# Mutating a nanobody against a MIP18 family-like protein

The target is a MIP18 family-like domain-containing protein from Natrialbaceae.

Target sequence: MVLEIVVGDVLEQRLRDAVETYNRYREPMARATVLERSGRRFRVEFEGPFCTTCCRDDYVDDLRYELDEHGVSADAVTIEEVERVGLETYEATMTVAEPAVSE

Starting nanobody, numbered sequentially along the chain: QVQLQESGGGLVQAGGSLRLSCTASGRGFSIINMGWFRQAPGKEREFVATVVWSDGSTDYADSVKGRFTISRDNAKNTVYLQMNSLKPEDTAVYYCAAYVALRDRPHRKLFYWGQGTQVTVSS

The two are predicted to dock like this:
């Protein structure tokens, strides 16, 4: 008998939890949606009126700190590219470094 | 936790005025900015006005400039929206909003909403 189980890995679950918390505390000013993920690299859409008010960079950066609340250190998350793709929409590419070291 | 409580909504005739207020309460936070959004039936919630807590600078949606004035009382953690020359298209639920830094995680910034207060402007 072969049991095929599709099990989300730990990073996938932490990312989902962080995005859920991000949205709980920022909608409708900003809403994050993961568009795609390949390994430790993921692309996130941020949409909302934040794009036209103050503190834009804070709203994109806030996802790093929600990831930190869910076990992915903010220092391990790099925002590699942020691109405005619509009037109220940005896409950001982020990568989580391998936790190669610690001390 | 941060809790926001709005007051001051109601029914008013076009050309009239209302003043909304909102108080942020709770422990362990500092306010970065506070502001107001509104949502008319069938429409998305839209930005109205904001005030930066540290220096009092303000920003307004174009549709309310010159008619609405936002202000704050830092000692009371309270923001006000003075709405003058009201028009029927100002009819909406008005939501207080606060962007805060938590004392124990100061780089984690969170956006909190009030329950909303109805403003109805009759023609």
């Amino acid at each position: 008998m072969v049991l095929e189980i599709v099990v989300g890995d730990v990073l996938e679950q932490r990312l989902r939890d962080a995005v859920e918390t991000y949205n709980r505390y920022r909608e409708p000013m900003a809403r994050a949606t993961v568009l795609e993920r390949s390994g430790r690299r993921f692309r996130v859409e941020f949409e909302g009126p934040f794009c036209t008010t103050c503190c834009r960079d804070d709203y994109v950066d806030d996802l790093r700190y929600e990831l930190d609340e869910h076990g992915v250190s903010a220092d391990a998350v790099t925002i590699e590219e942020v691109e405005r793709v619509g009037l109220e929409t940005y896409e950001a590419t982020m990568t989580v470094a391998e936790p190669a070291v610690s001390e | 936790q941060v809790q926001l409580q709005e007051s001051g909504g109601g029914l008013v005739q076009a050309g009239g005025s209302l003043r909304l207020s909102c108080t942020a309460s709770g422990r362990g936070f500092s306010i970065i900015n506070m502001g107001w959004f509104r949502q008319a039936p069938g429409k998305e919630r839209e930005f109205v006005a904001t005030v930066v807590w540290s220096d009092g600078s303000t920003d307004y949606a174009d549709s309310v400039k010159g008619r609405f004035t936002i202000s704050r009382d830092n000692a009371k953690n309270t923001v006000y929206l003075q709405m003058n020359s009201l028009k029927p298209e100002d009819t909406a639920v008005y939501y207080c909003a606060a962007y805060v830094a938590l004392r124990d995680r100061p780089h984690r910034k969170l956006f909190y909403w009030g329950q909303g207060t109805q403003v109805t402007v009759s023609s």

None of these binders was made or assayed, so every structure and binding effect described here is a prediction.

1. F111Y, in CDR3, came out behind the starting nanobody in the prediction. The binder's Phe111 had rested against target Met29 while its backbone hydrogen-bonded to that of target Tyr25. Tyrosine adds only a hydroxyl, yet the mutant could not be placed reliably on the target, which suggests little room for a longer ring. The starting nanobody remained the incumbent, the best design so far.

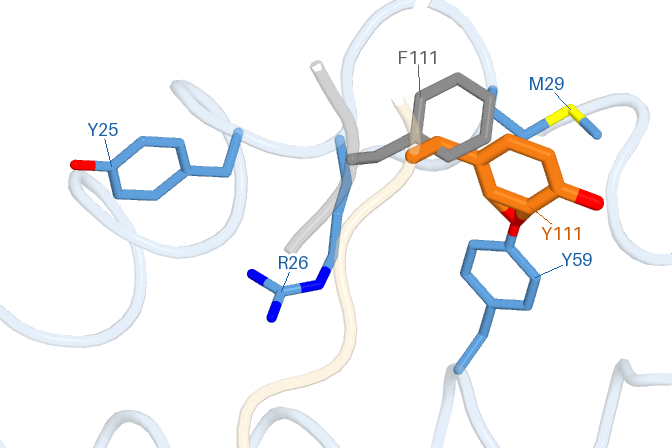
F111Y near target Tyr25, Arg26, Met29 and Tyr59, with the old side chain gray, the new one orange and target residues blue. Dashes in these pictures mark polar contacts in a single prediction; the description keeps to bonds found in a majority of the models.

2. Y99F and Y112Q, both in CDR3, together fell behind the incumbent. The binder's Tyr99 had lain against target Asp58 and Tyr59 and hydrogen-bonded to Asp62, whereas its Tyr112 had no lasting contact. Phenylalanine keeps the ring but lacks the hydroxyl, so the loss of that bond is a plausible cause. With two mutations and an uncertain binding position, however, the cause could not be isolated.

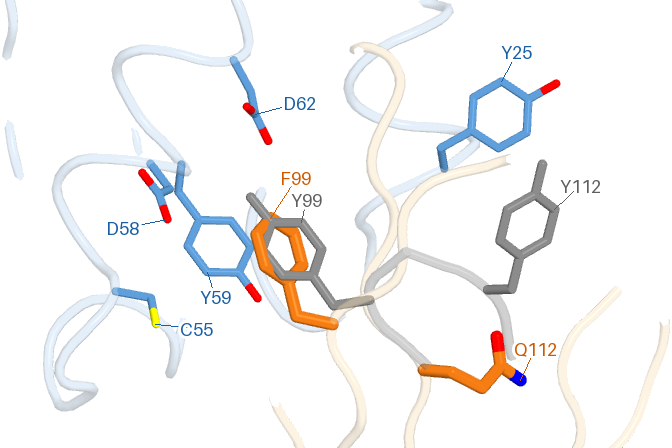
Y99F and Y112Q with target Tyr25, Cys55, Asp58, Tyr59 and Asp62.

3. With Y112S, the prediction came out about level with the incumbent. Neither tyrosine nor serine at this CDR3 position touched the target consistently. Nearby contacts shifted: the binder's Tyr99 gained a hydrogen bond to target Arg26 and its Phe37 reached Pro49, while Tyr99 and Lys109 stopped packing against Asp58 and Arg45 left Pro28. The ring at 112 appeared dispensable, but removing it brought no advantage and the incumbent stayed.

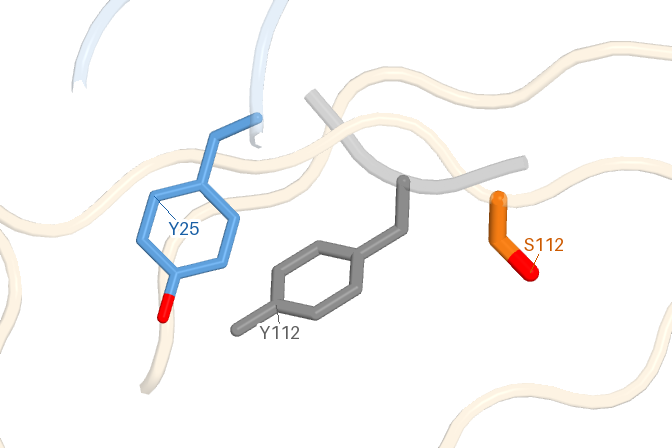
Y112S beside target Tyr25.

4. K109S put the design behind the incumbent. In CDR3, the binder's Lys109 had lain along target Asp58, formed a salt bridge with Asp62 and hydrogen-bonded through its backbone to Arg26. Serine is short and neutral, so it offers neither the reach nor the charge to pair with that acidic helix. This probably explains why no dependable binding arrangement emerged.

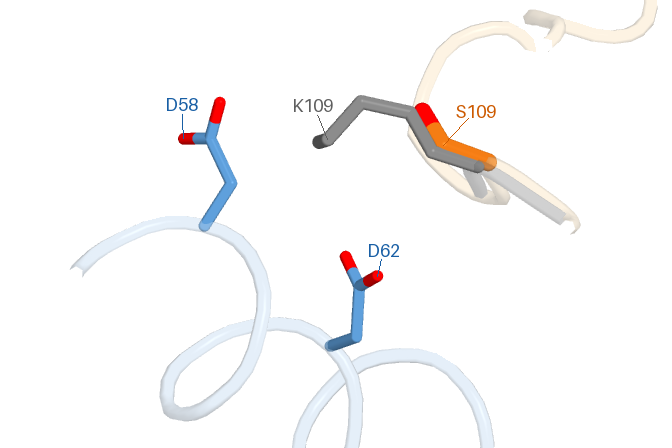
K109S with target Asp58 and Asp62.

5. Y99N also trailed the incumbent in the prediction. Asparagine can form hydrogen bonds, but it is much shorter than the binder's Tyr99 and has no ring to lay against target Asp58 and Tyr59 on the way to Asp62. The mutant's position on the target was uncertain. As a single mutation, it tied the setback to position 99 and suggested that polarity alone is not enough there.

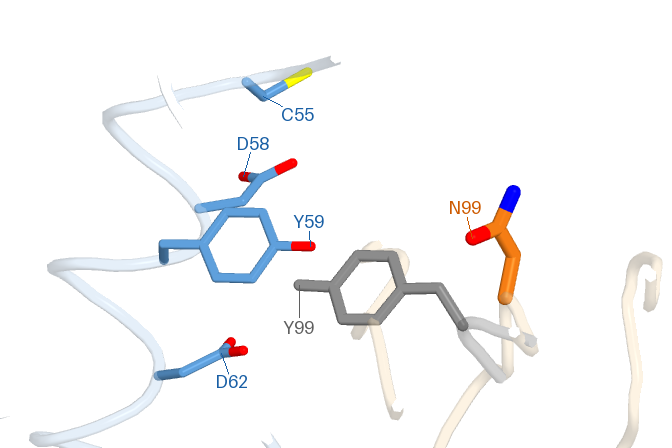
Y99N with target Cys55, Asp58, Tyr59 and Asp62.

6. N33S in CDR1 and H107G in CDR3 came out ahead, and this design became the incumbent. The binder's Asn33 had only grazed target Cys54 and Cys55, and serine made no regular contact. His107 had leaned on target Tyr65, while glycine merely brushed Tyr65 and Asp62. Both positions thus touched the target less, so the contacts do not explain the gain. Glycine may have let the loop bend more comfortably, but neither mutation can be credited alone.

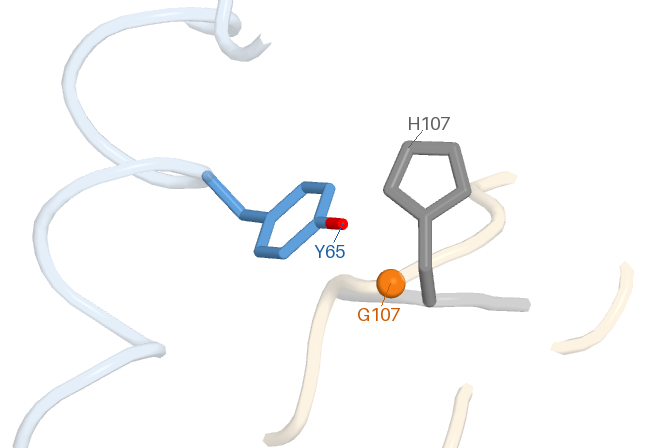
H107G beside target Tyr65.

7. Y99A with G107L landed far behind the new incumbent, and the model could not settle on a placement. Alanine removed the binder's ring from target Asp58 and Tyr59, along with the hydroxyl that could bond to Asp62. Leucine put bulk and a less flexible backbone into CDR3 near target Tyr65. The earlier result at position 99 makes the missing tyrosine a likely contributor, though both mutations may have hurt.

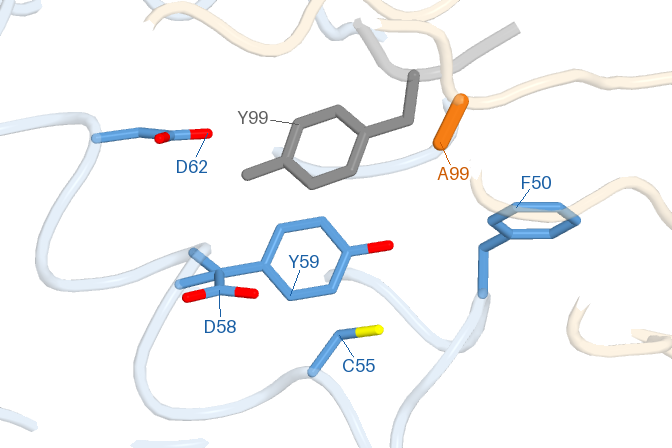
Y99A with target Phe50, Cys55, Asp58, Tyr59 and Asp62.

8. The prediction placed V52F with R108N far behind the incumbent. The binder's Val52, in CDR2, had sat against target Cys54, and its Arg108, in CDR3, had formed salt bridges with target Glu66 and Glu69. Phenylalanine may have been too large beside the cysteine, and asparagine may have been too short to engage the glutamates. No trustworthy complex was obtained, so these explanations could not be separated.

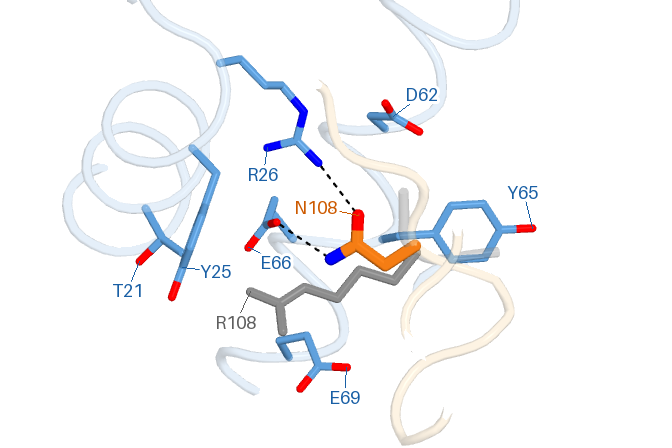
R108N with target Thr21, Tyr25, Arg26, Asp62, Tyr65, Glu66 and Glu69.

9. K109R came out behind the incumbent. Arginine kept the binder's backbone hydrogen bond to target Arg26 and extended the salt bridging from Asp62 to Asp58 and Asp61. However, it no longer packed against Asp62, and the binder's Thr50 lost contact with target Thr53. The broader charged group may have nudged the nanobody out of position. Whatever the cause, extra salt bridges did not improve predicted binding.

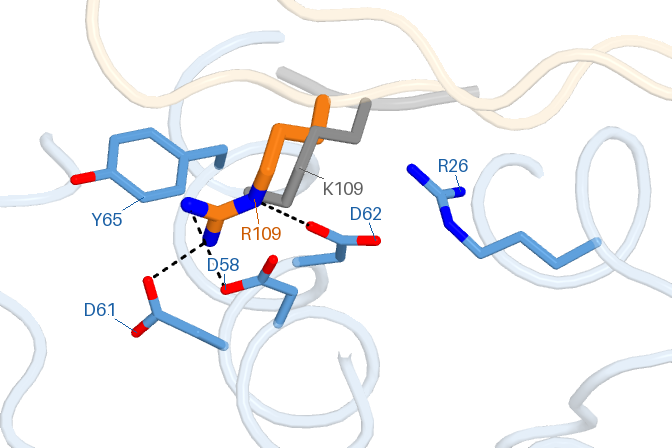
K109R with target Arg26, Asp58, Asp61, Asp62 and Tyr65.

10. F111Q moved the design far ahead in the prediction, making it the incumbent. The binder's Phe111 had touched target Met29 and shared a backbone hydrogen bond with Tyr25. Glutamine gave up both, instead lying against target Arg26 and hydrogen-bonding to Tyr59. Its neighbors also changed: the binder's Trp113 bonded to the backbone of Tyr25, while Tyr99 bonded to the backbone of Asp58 and packed against Asp62. A slender, neutral amide apparently suited this polar site better than a ring and let the surrounding residues settle in.

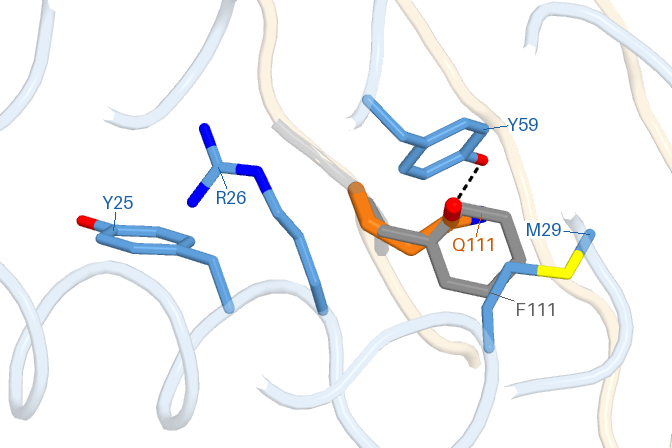
F111Q with target Tyr25, Arg26, Met29 and Tyr59.

11. I32K, in CDR1, finished behind the incumbent. The binder's Ile32 had made only glancing contact with target Cys55. Lysine reached target Asp58, packing against it and forming a salt bridge, and the binder's Lys109 paired with the same aspartate. These added contacts do not account for the setback. Possibly two lysines crowded one carboxylate, or isoleucine had helped to support its own loop.

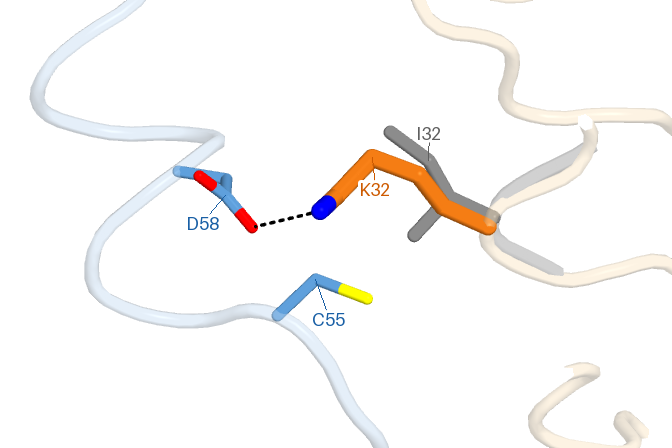
I32K with target Cys55 and Asp58.

12. R108H roughly tied with the incumbent, which was retained. Like the binder's Arg108, histidine packed against target Tyr65 and Glu69, but a hydrogen bond to Glu69 replaced the salt bridges to Glu66 and Glu69. The binder's Gln111 also came to rest against target Tyr25. The salt bridges therefore seemed replaceable, at least by a side chain that kept the packing and a polar link.

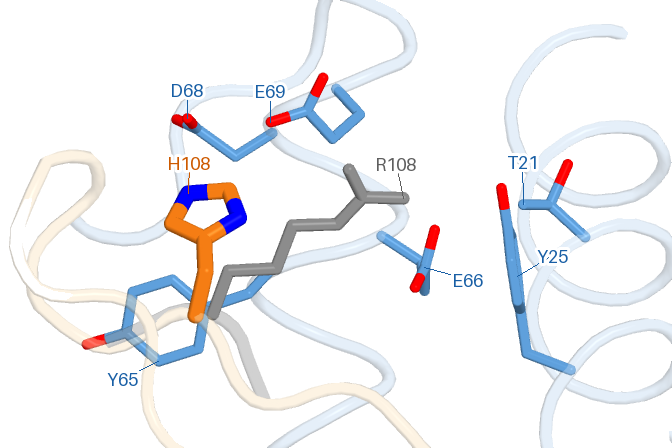
R108H with target Thr21, Tyr25, Tyr65, Glu66, Asp68 and Glu69.

13. Combining D59L in CDR2 with Y99S in CDR3 left the design far behind. The binder's Asp59 had touched target Thr53. Its Tyr99 had by now nestled among target Cys55, Asp58, Tyr59 and Asp62, with hydrogen bonds to Asp62 and the Asp58 backbone. Serine has a hydroxyl but cannot span that space, which probably contributed to the lack of a credible binding position. The leucine's own effect remained unknown.

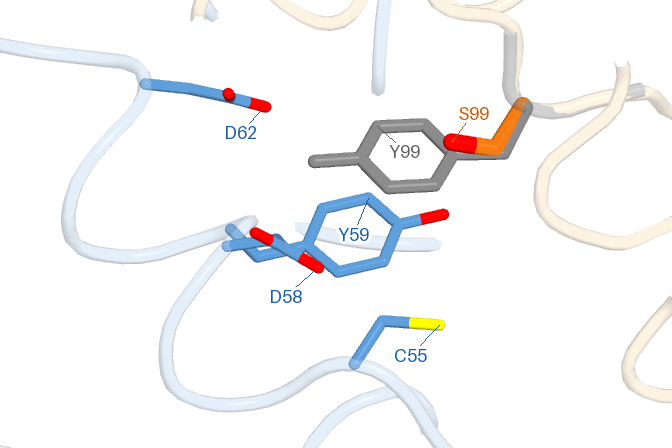
Y99S with target Cys55, Asp58, Tyr59 and Asp62, the variant laid onto the earlier design's pose.

14. L110F and Q111E, neighbors in CDR3, came out far behind the incumbent. Phenylalanine packed against target Tyr25 as the binder's Leu110 had. Glutamate kept the hydrogen bond to target Tyr59 but left Arg26 for the Met29 contact and Tyr25 backbone bond once made by Phe111. The binder's Trp113 lost its bond to Tyr25, Tyr99 stopped packing against Asp62, and Arg105 lost its salt bridge to Glu69. New contacts from Arg108 to target Glu66 and from the Lys109 backbone to Asp62 did not compensate. A negative charge may be unwelcome on so acidic a target, although the larger ring could also have displaced the loop.

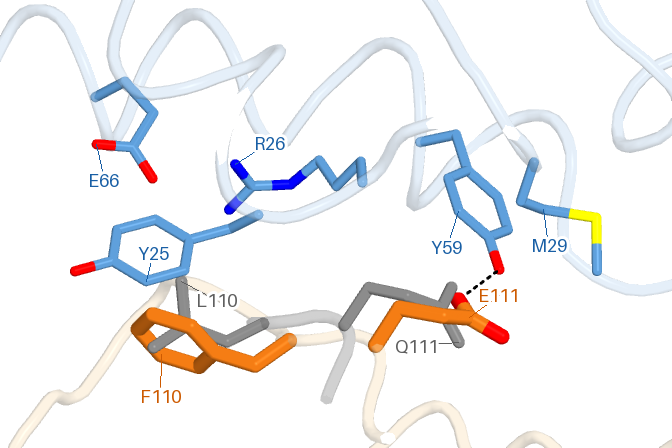
Q111E and L110F with target Tyr25, Arg26, Met29, Tyr59 and Glu66.

15. K109R with L110N drew about even in the prediction, so the incumbent was kept. The binder's Arg109 again formed salt bridges with target Asp58, Asp61 and Asp62. Asn110 lay against target Tyr25 as leucine had, and Gln111 joined it there. Position 110 thus seemed not to require a hydrophobic side chain. K109R alone had fallen behind earlier, but that was before F111Q, so the difference cannot be assigned to L110N.

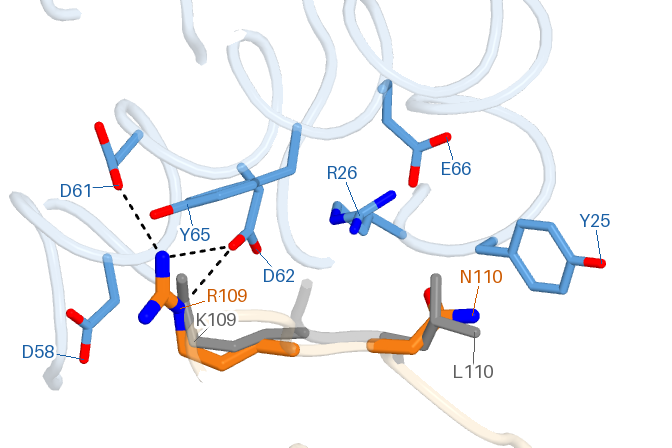
K109R and L110N with target Tyr25, Arg26, Asp58, Asp61, Asp62, Tyr65 and Glu66.

16. Y99L with R108I dropped far behind the incumbent. The nanobody was modelled in a different position, with its Leu99 against target Leu87 and Glu88, away from the Asp58 to Asp62 stretch that tyrosine had occupied. Ile108 made no sustained contact, whereas arginine had engaged target Tyr65, Glu66 and Glu69. Purely hydrophobic side chains cannot hydrogen-bond to carboxylates, so the pair probably removed much of what held CDR3 on the acidic helix.

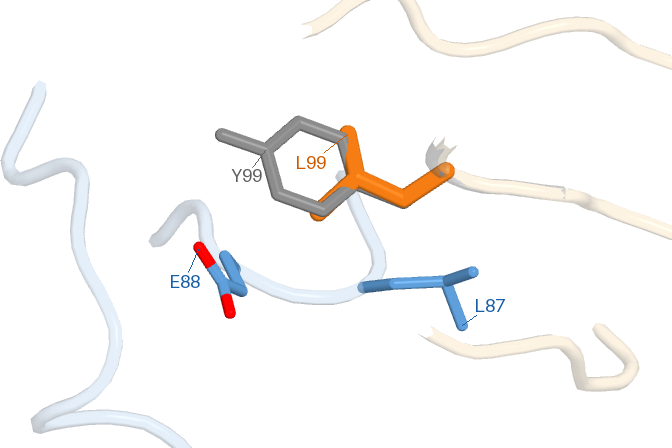
Y99L with target Leu87 and Glu88, the old binder laid onto the new pose.

17. T50A in CDR2 and G107L in CDR3 together came out far behind. Alanine lost the contact that the binder's Thr50 had made with target Thr53, while leucine packed against target Tyr65, which glycine had hardly reached. The binder's Gln111 took up the backbone bond to target Tyr25, and Trp113 moved its hydrogen bond from the Tyr25 backbone to that of Glu27. Tyr99 lost its bond to the Asp58 backbone and its packing against Asp62. Much of the arrangement gained with F111Q was thus undone, though either mutation could have been responsible.

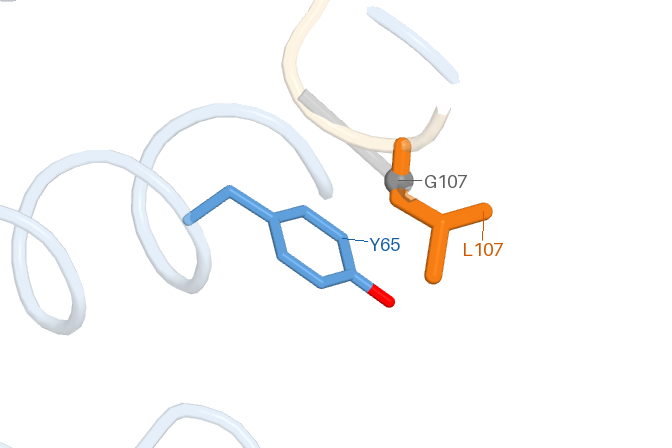
G107L beside target Tyr65.

The best design overall was design 10, which carried N33S, H107G and F111Q. It came out far ahead of the starting nanobody in the prediction, with a confidently modelled interface.

Final sequence: QVQLQESGGGLVQAGGSLRLSCTASGRGFSIISMGWFRQAPGKEREFVATVVWSDGSTDYADSVKGRFTISRDNAKNTVYLQMNSLKPEDTAVYYCAAYVALRDRPGRKLQYWGQGTQVTVSS

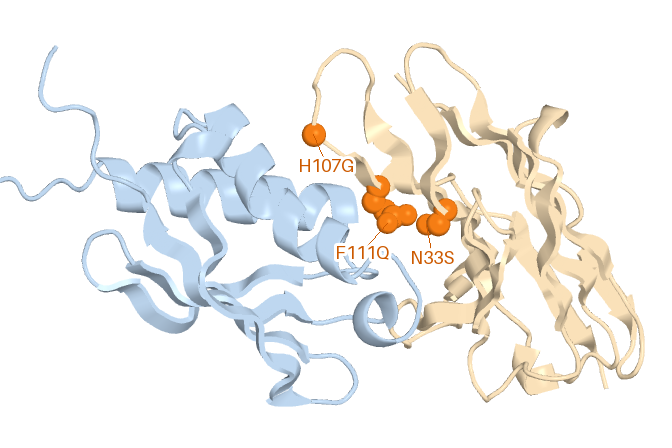
The final complex, with the target pale blue, the binder pale orange and the side chains that differ from the start as orange spheres.

The predictions favor a binder whose CDR3 meets the target's acidic helix with polar side chains of the right reach. At binder position 99 they favor tyrosine, packed among target Cys55, Asp58, Tyr59 and Asp62, since every design that replaced it fell behind. Position 109 appears to need a long, positive side chain for Asp62, with lysine the safer choice. Position 111 did best with neutral glutamine against target Arg26 and Tyr59. Position 108 accepted arginine or histidine against Tyr65 and Glu69, and position 110 covered Tyr25 with leucine or, alongside K109R, asparagine.

Around this core, the favored design kept binder Arg105 paired with target Glu69, and Thr50, Val52 and Asp59 against target Thr53 and Cys54. Its framework residues Phe37, Arg45, Phe47 and Trp113 covered the target's Glu27 to Met29 loop and Pro49. Serine at 33 and glycine at 107 were favored as a pair.

The predictions argue against an aromatic ring at binder position 111, serine at 109 and lysine at 32. They also caution against glutamate at 111, leucine at 107, and asparagine or isoleucine at 108, although these appeared only alongside other mutations. Added salt bridges did not in themselves improve predicted binding, and the greatest gain came with a neutral side chain that appeared to help its neighbors fit.